Researcher: What is the target, and which part of it matters here?

Modeller: It is an endodeoxyribonuclease, an enzyme that cuts within DNA. The site is mostly helical surface, with a strand and loops nearby. All the structures and outcomes are computed predictions, with no laboratory measurement behind them.

Researcher: The target sequence is: MSGLTIDMPLPPSVNNLFTNLKGGGRAKSAVYKAWIEEARWHVMIAWRNAGKPEWPAETPMRLDMRLGIEGRRRDCSNCVKAIEDLLVKNLPVPDDCWNDAGSWQRDETIPGLARVTIAALEQGGSG

The binder is a nanobody, numbered sequentially along its chain, and it starts as: QVQLQESGGGLVQAGGSLRLSCAASGNIFSTSAMGWYRQAPGKEREFVAAITSRGAAAYADSVKGRFTISRDNAKNTVYLQMNSLKPEDTAVYYCASHGPLYWGQGTQVTVSS

The predicted pose of the binder on its target:
């Protein structure tokens, strides 16, 4: 019950995540809000199917991603940020220990998807 | 601008079966997760089943093994096959889409003992 794999739609491109507000603030774009709502559902379905795992407070976590970005589009790091924010807001993961380790890589075998794996890091022990 | 239209509700005896349908208008169905929820009188709306655009499905514990969600993307339709119905399943059943969120009008399911 320590690992969870989620397939979700890729986030929108970085240029489509936010709209500037008068006075210097930012708001999420309509396209980003739509992605958040759909992706939340994918997260919740995967979480339920894995038995609703929970991790103790202060558990160090690992987050690995395969991103189905085709061609030479270059916004992988912003996809990672959007996915991280989504997971923190929708899963019972420790806030201050979130993703102490992780990786991401492009994977053209899953176009249009992000495949995300969440697991507890093993803490050093006496064995 | 998506509209969801449920059908297939009705009265059925305990142990019986019903199949609900939810037809979606608009182009976003094939990329959206779809779900079924239900609300009995005096109770909050509760999750029943959901299915991703790629067909992965999840169920509430109370219906697992008896209900099956499926989708036909060519017809923009999601289904809920309900078997071994119990009086506790009596409710208005709602179809929902996500990203953006839309709700159907609901269809009544009544299971008599």
């Amino acid at each position: 019950m320590s690992g969870l794999t989620i397939d979700m739609p890729l986030p929108p491109s970085v240029n489509n995540l936010f709209t500037n507000l008068k006075g210097g603030g930012r708001a999420k774009s309509a396209v980003y809000k739509a992605w958040i709502e759909e992706a939340r559902w994918h997260v919740m379905i995967a979480w339920r199917n894995a038995g609703k795992p929970e991790w103790p407070a202060e558990t160090p976590m690992r987050l690995d991603m395969r991103l189905g970005i085709e061609g030479r589009r270059r916004d992988c790091s912003n996809c990672v940020k959007a996915i991280e924010d989504l997971l923190v807001k929708n899963l019972p993961v420790p806030d201050d220990c979130w993703n102490d380790a992780g990786s991401w890589q492009r994977d053209e075998t899953i176009p249009g998807l992000a495949r995300v794996t969440i697991a507890a890091l093993e803490q050093g022990g006496s064995g | 601008q998506v509209q969801l239209q449920e059908s297939g509700g009705g009265l059925v005896q305990a142990g019986g079966s019903l199949r609900l349908s939810c037809a979606a208008s608009g182009n976003i169905f094939s990329t959206s997760a779809m779900g079924w929820y239900r609300q009995a009188p005096g109770k909050e709306r509760e999750f029943v089943a959901a299915i991703t655009s790629r067909g992965a499905a999840a169920y509430a514990d109370s219906v697992k093994g008896r209900f099956t969600i499926s989708r036909d993307n060519a017809k923009n339709t999601v289904y809920l096959q309900m078997n071994s119905l119990k009086p506790e399943d009596t409710a208005v059943y709602y179809c929902a889409s996500h990203g953006p969120l839309y709700w159907g009008q609901g269809t009544q399911v009544t299971v008599s003992s």

What does S32H/G35F/T52Q do?

Modeller: It is predicted to be deleterious relative to the start, our reference until something improves on it. Two CDR1 side chains and one in CDR2 grow larger. Neither nanobody is placed reliably on the target, so contacts cannot explain the difference.

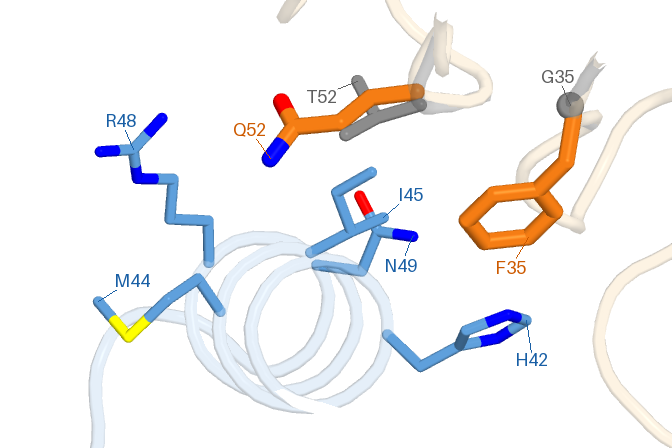
T52Q and G35F near target His42, Ile45 and Arg48, with the old binder laid onto the new pose, old side chains gray, new ones orange and target residues blue. Throughout, dashed lines are the polar contacts of just the one model drawn; the text follows the consensus of the predictions, so the two can differ.

Researcher: How about S53R/R54K/L101I?

Modeller: The calculation disfavors it. CDR2 gains a positive charge and a CDR3 leucine becomes its isomer, but there is still no dependable pose to interpret.

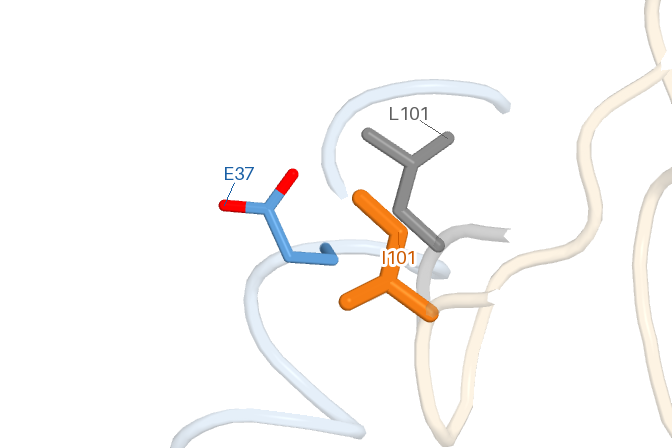
L101I beside target Glu37.

Researcher: And A57T/G99R?

Modeller: That mutant is less likely to bind, by the model. It adds a branched side chain to CDR2 and a long, charged one to CDR3, and its placement remains uncertain.

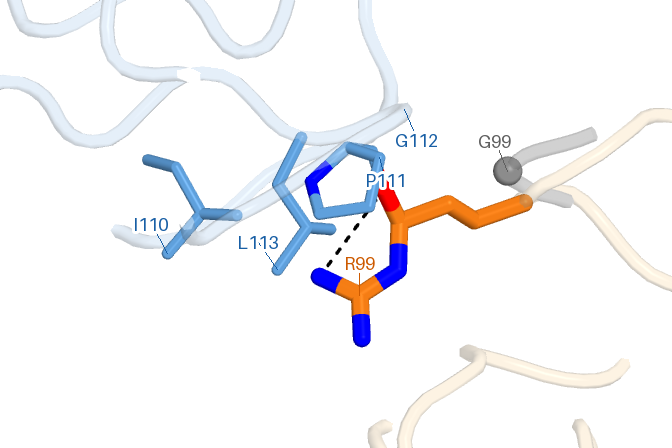
G99R near target Ile110, Pro111 and Leu113, with the old binder laid onto the new pose.

Researcher: What happens with A33I/T52S?

Modeller: It is predicted to be deleterious. CDR1 gains hydrophobic bulk while CDR2 loses a methyl group. Without a trustworthy pose, the cause stays open.

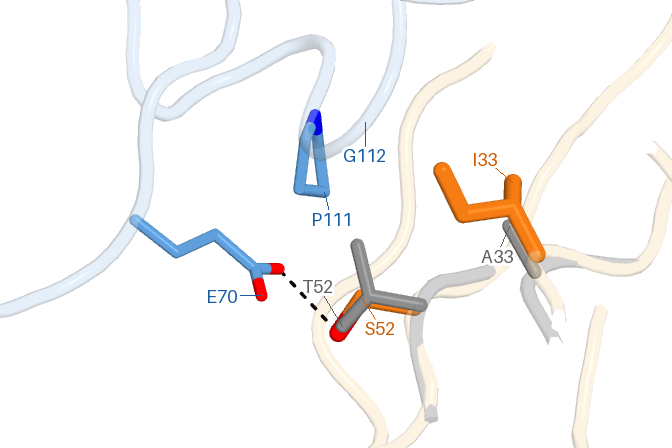
A33I and T52S near target Glu70, Pro111 and Gly112, with the old binder laid onto the new pose.

Researcher: And A33I/H98L/P100Y?

Modeller: It is disfavored, so the start remains the reference. These aliphatic and aromatic replacements in CDR1 and CDR3 do not settle the nanobody on the target.

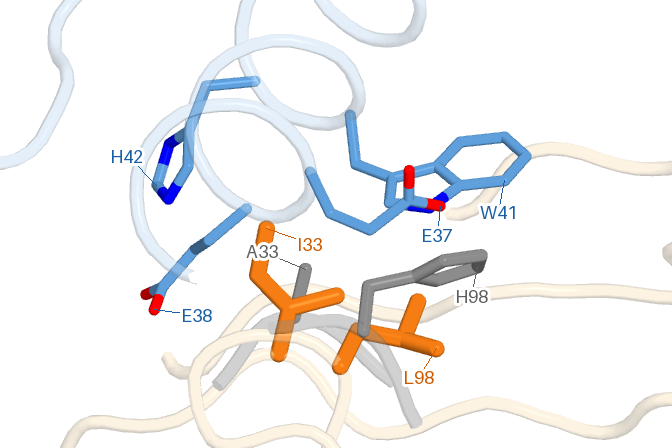
A33I and H98L near target Glu37, Glu38, Trp41 and His42.

Researcher: What about A50V/Y59F/G99A?

Modeller: It is strongly favored by the calculation and becomes the reference. A credible pose appears, with binder Val50 against target Trp41 and Ile45, a natural hydrophobic match. Binder Ala99 rests on target Glu37, while binder Phe59 only grazes target Arg48. The mutations arrive together, so none can take the credit alone.

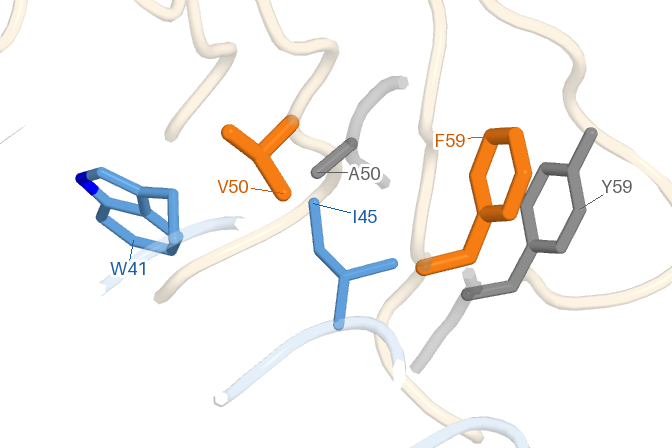
A50V and Y59F with target Trp41 and Ile45.

Researcher: From there, what does S53Y/F59H do?

Modeller: It is predicted to be beneficial, and both mutations carry forward. Binder Ser53 hydrogen-bonds to target Glu38, including through backbone, whereas Tyr53 has no lasting target contact. Binder Ala33 also loses its backbone hydrogen bond to that glutamate, but binder Arg54 gains a salt bridge to it, which may compensate. Binder His59, like the phenylalanine, only brushes target Arg48.

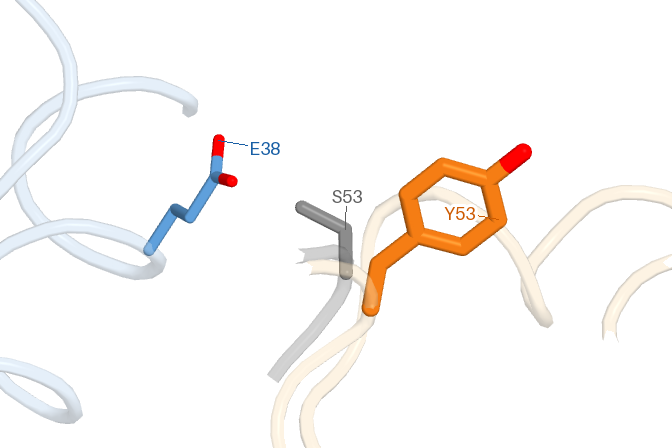
S53Y beside target Glu38.

Researcher: How does V50A/H98G/A99G fare?

Modeller: It is more likely to bind, by the model, and becomes the reference. All three residues shrink, and the pose shifts. Binder Ala50 keeps the contacts with target Trp41 and Ile45. Binder Gly98 gives up the histidine's packing on Trp41, only skimming it and target Glu37 and Glu38. Binder Gly99 trades the alanine's contact with Glu37 for a backbone hydrogen bond to Glu38.

Elsewhere, binder Ala33 regains its bond to Glu38, and framework residues Tyr37 and Phe47 settle against target Trp41 and Met44, respectively. Smaller side chains may let the helix seat more closely against the nanobody.

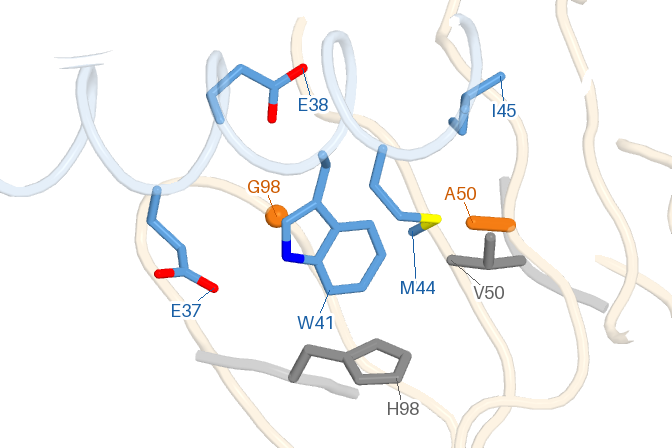
V50A and H98G near target Glu37, Glu38, Trp41, Met44 and Ile45.

Researcher: What about I51L/A96I/G99P?

Modeller: It is predicted to be strongly deleterious, and no reliable pose survives. In the reference, binder Ile51 grazes target Ile45, binder Ala96 lies against target Trp41, and binder Gly99 bonds to target Glu38. Proline restricts the backbone and lacks an amide hydrogen, so it could disrupt that bond, while Ile96 could crowd the tryptophan.

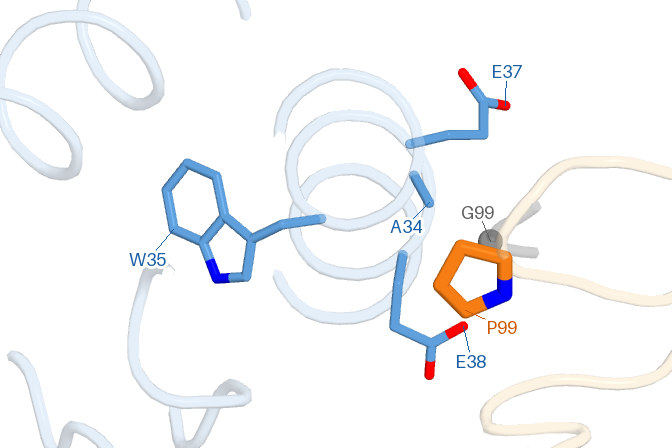
G99P near target Ala34, Trp35, Glu37 and Glu38, with the mutant laid onto the earlier pose.

Researcher: And T52F/A58D/A96W?

Modeller: The model makes it far less likely to bind and cannot place it with confidence. In the reference, binder Thr52 meets target His42, binder Ala58 meets target Ile45 and Arg48, and binder Ala96 meets target Trp41. Two large rings may not fit there, and aspartate may sit poorly beside isoleucine despite the nearby arginine.

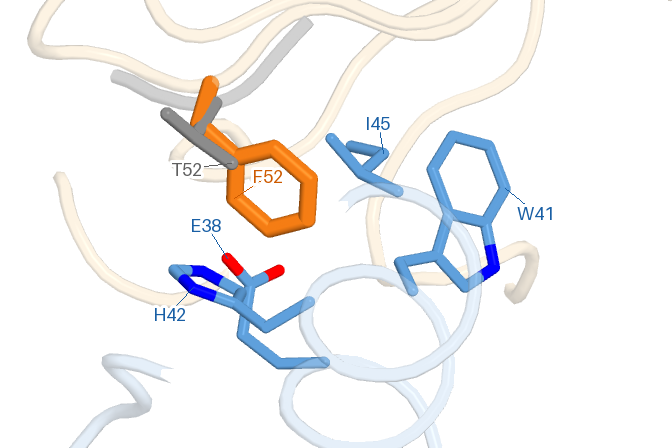
T52F near target Glu38, Trp41, His42 and Ile45, with the mutant laid onto the earlier pose.

Researcher: What does G35V/S97E/L101F give?

Modeller: It is heavily disfavored. Binder Gly35 and Ser97 only brush target Trp41; Val35 now presses against it, while Glu97 finds no steady partner. Binder residue 101 switches from target Glu37 to Ala34. Binder Phe47 leaves target Met44 and Arg48 for Trp41, binder Ala33 loses Trp41, and binder Thr52 gains target Ile45. The rearranged packing may be a poorer fit, and another negative charge may be unwelcome near the target's glutamates.

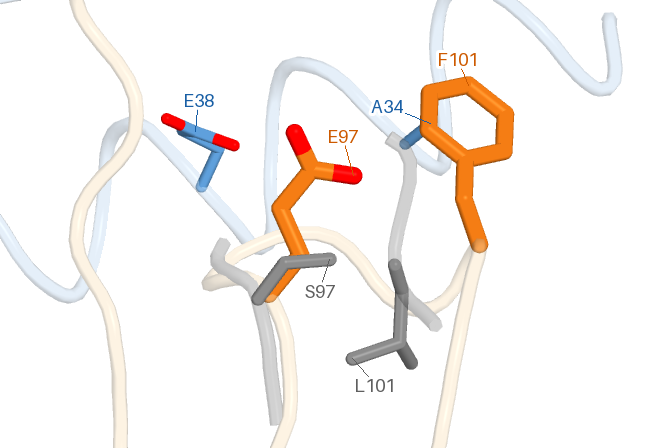
L101F and S97E near target Ala34 and Glu38, with the old binder laid onto the new pose.

Researcher: How about M34S/I51S/G99R?

Modeller: It is predicted to be deleterious. Binder Arg99 lies against target Ala34 and Glu38, but loses the glycine's backbone hydrogen bond and forms no salt bridge. Binder Pro100 loses target Ala34, while binder Tyr53 gains target His42. The serines at binder positions 34 and 51 retain marginal contacts with target Trp41 and Ile45, respectively. They replace hydrophobic residues that usually face a nanobody's core, so part of the cost may be internal.

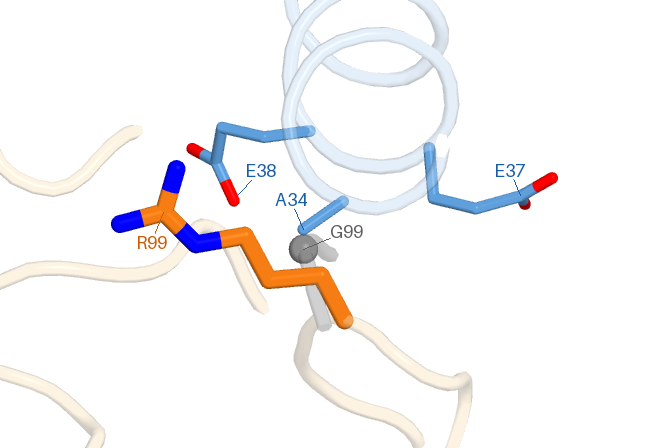
G99R beside target Ala34, Glu37 and Glu38.

Researcher: And T31V/A58V?

Modeller: That pair is much less likely to bind, by the model. Binder residue 31 grazes target Glu38 either way. Binder Val58 keeps the alanine's contacts with target Ile45 and Arg48 and adds Asn49. The contacts do not explain so large a drop, and touching more residues is evidently no guarantee of improvement.

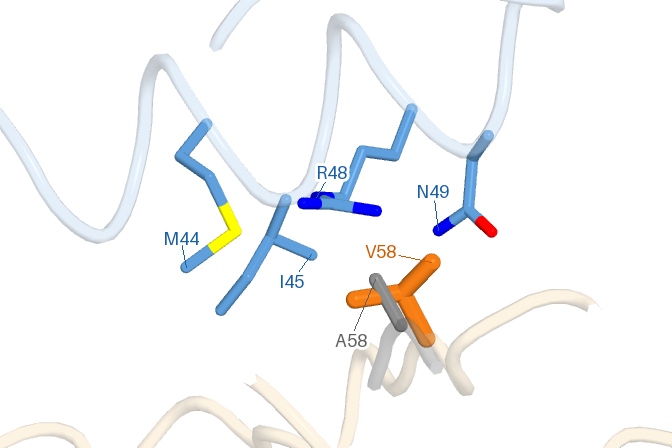
A58V near target Met44, Ile45, Arg48 and Asn49.

Researcher: What happens with T31L/A33V?

Modeller: The calculation strongly disfavors it. Binder Leu31 loses the threonine's faint contact with target Glu38. Binder Val33 keeps target Trp41 and adds His42, but lacks the alanine's backbone hydrogen bond to Glu38. In CDR3, Ala96, Gly99 and Pro100 lose their respective interactions with target Trp41, Glu38 and Ala34. Extra bulk in CDR1 may push the helix away from the neighboring loop.

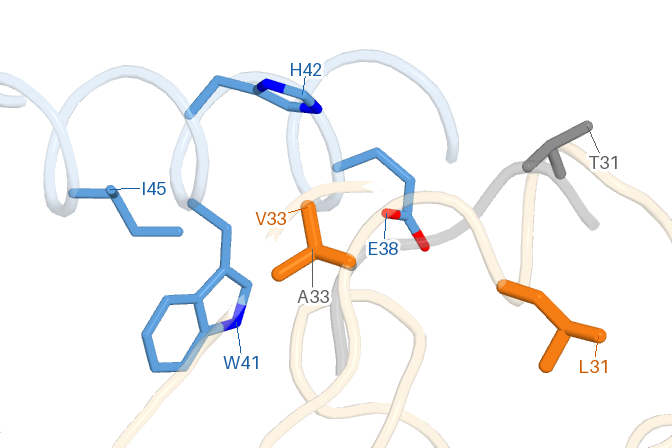
A33V and T31L near target Glu38, Trp41, His42 and Ile45.

Researcher: What about I51F/R54S/G98V?

Modeller: It is predicted to be highly deleterious, and the pose becomes uncertain. In the reference, binder Arg54 rests on target Leu113, which serine may be too short to reach. Binder Ile51 and Gly98 only skim the helix, but enlarging them could distort their loops. These possibilities cannot be separated here.

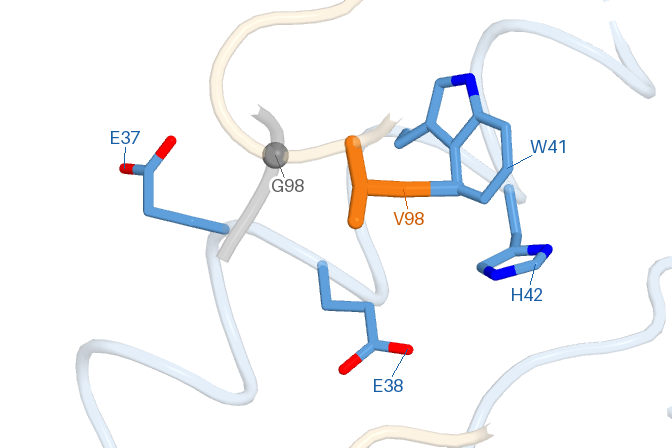
G98V near target Glu37, Glu38, Trp41 and His42.

Researcher: And T52S/R54Y/A57S?

Modeller: By the model, it is far less likely to bind. Binder Ser52 only brushes target His42 and Ile45, where threonine sits against His42. Binder Tyr54 keeps target Leu113 and adds His42, and binder Ser57 preserves the backbone hydrogen bond to target Asn49. In CDR3, however, Gly99 loses its bond to target Glu38 and Leu101 leaves target Glu37. Changes in CDR2 seem to unsettle the other side of the interface.

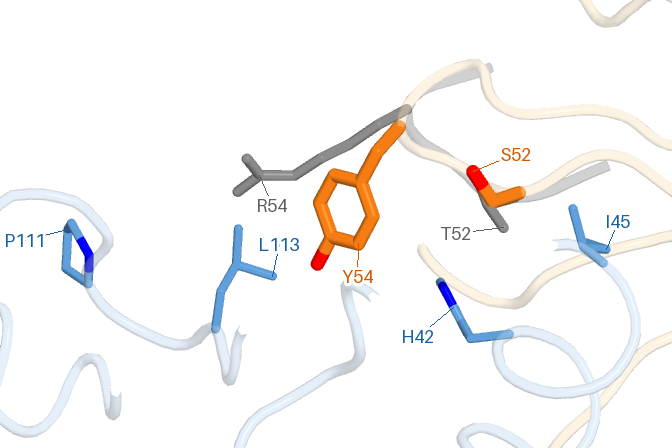
R54Y and T52S near target His42, Ile45, Pro111 and Leu113.

Researcher: What does T52Y/G99E/L101I do?

Modeller: It is strongly disfavored, and the nanobody adopts a different pose. Binder residue 52 leaves target His42 for Pro9, Ala34, Trp35 and Glu38. Binder Glu99 forms a salt bridge with target Arg74 in place of the glycine's bond to Glu38, and binder residue 101 leaves target Glu37, merely grazing Glu70. Tyrosine's bulk and repulsion between glutamates may both work against the earlier arrangement.

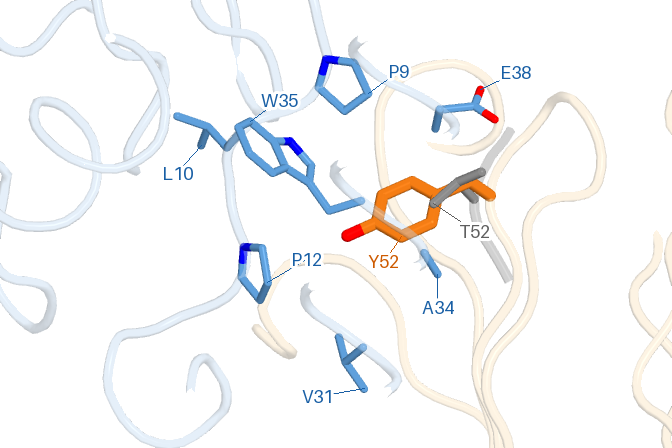
T52Y near target Pro9, Ala34, Trp35 and Glu38, with the old binder laid onto the new pose.

Researcher: Which design is best overall?

Modeller: It is the reference reached with V50A/H98G/A99G: QVQLQESGGGLVQAGGSLRLSCAASGNIFSTSAMGWYRQAPGKEREFVAAITYRGAAAHADSVKGRFTISRDNAKNTVYLQMNSLKPEDTAVYYCASGGPLYWGQGTQVTVSS

It is strongly favored over the start and has a confident predicted interface. Binder positions 50 and 99 are back to their original residues, so the net change is S53Y/Y59H/H98G. None of those three makes a substantial target contact, which suggests that their joint benefit is indirect, perhaps through loop shape or clearance.

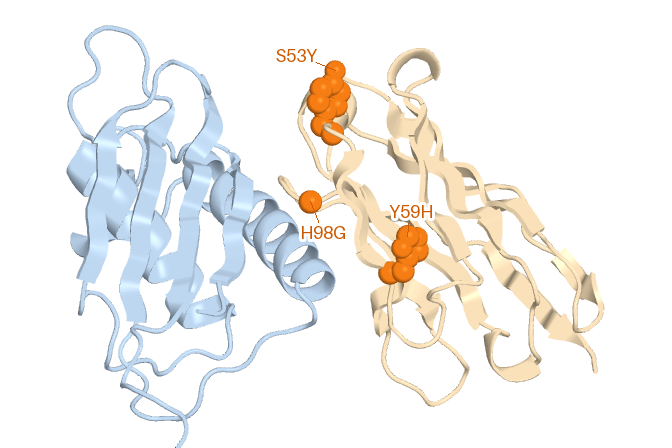
The whole final complex, with the target pale blue, the binder pale orange and the side chains that differ from the start as orange spheres.

Researcher: So what does this target want from a binder?

Modeller: The predictions favor a surface of small side chains that receives the helix. Binder Ala33, Ala50 and Ala96 surround target Trp41 together with the aromatic framework residue Tyr37, though valine also fits at position 50 in an earlier pose. Binder Ala50 and Ala58 cover target Ile45, and binder Phe47 lies against target Met44 and Arg48. Backbone hydrogen bonds link binder Ala33 and Gly99 to target Glu38, and binder Ala57 to target Asn49.

Around that center, the binder's compact Thr52 meets target His42, its long Arg54 reaches target Leu113, and its nonpolar Pro100 and Leu101 rest on target Ala34 and Glu37. Binder Asp61 forms a salt bridge with target Lys52.

The calculation favors keeping Tyr53, His59 and Gly98 together in the binder. It disfavors mutants that enlarge binder positions 33, 35, 58 or 96, replace Thr52, or put arginine, glutamate or proline at 99. Each of those changes comes with other mutations, so these are patterns rather than isolated effects. Overall, the predictions favor leaving room for the helix and preserving the backbone hydrogen bonds over adding bulk to gain contacts.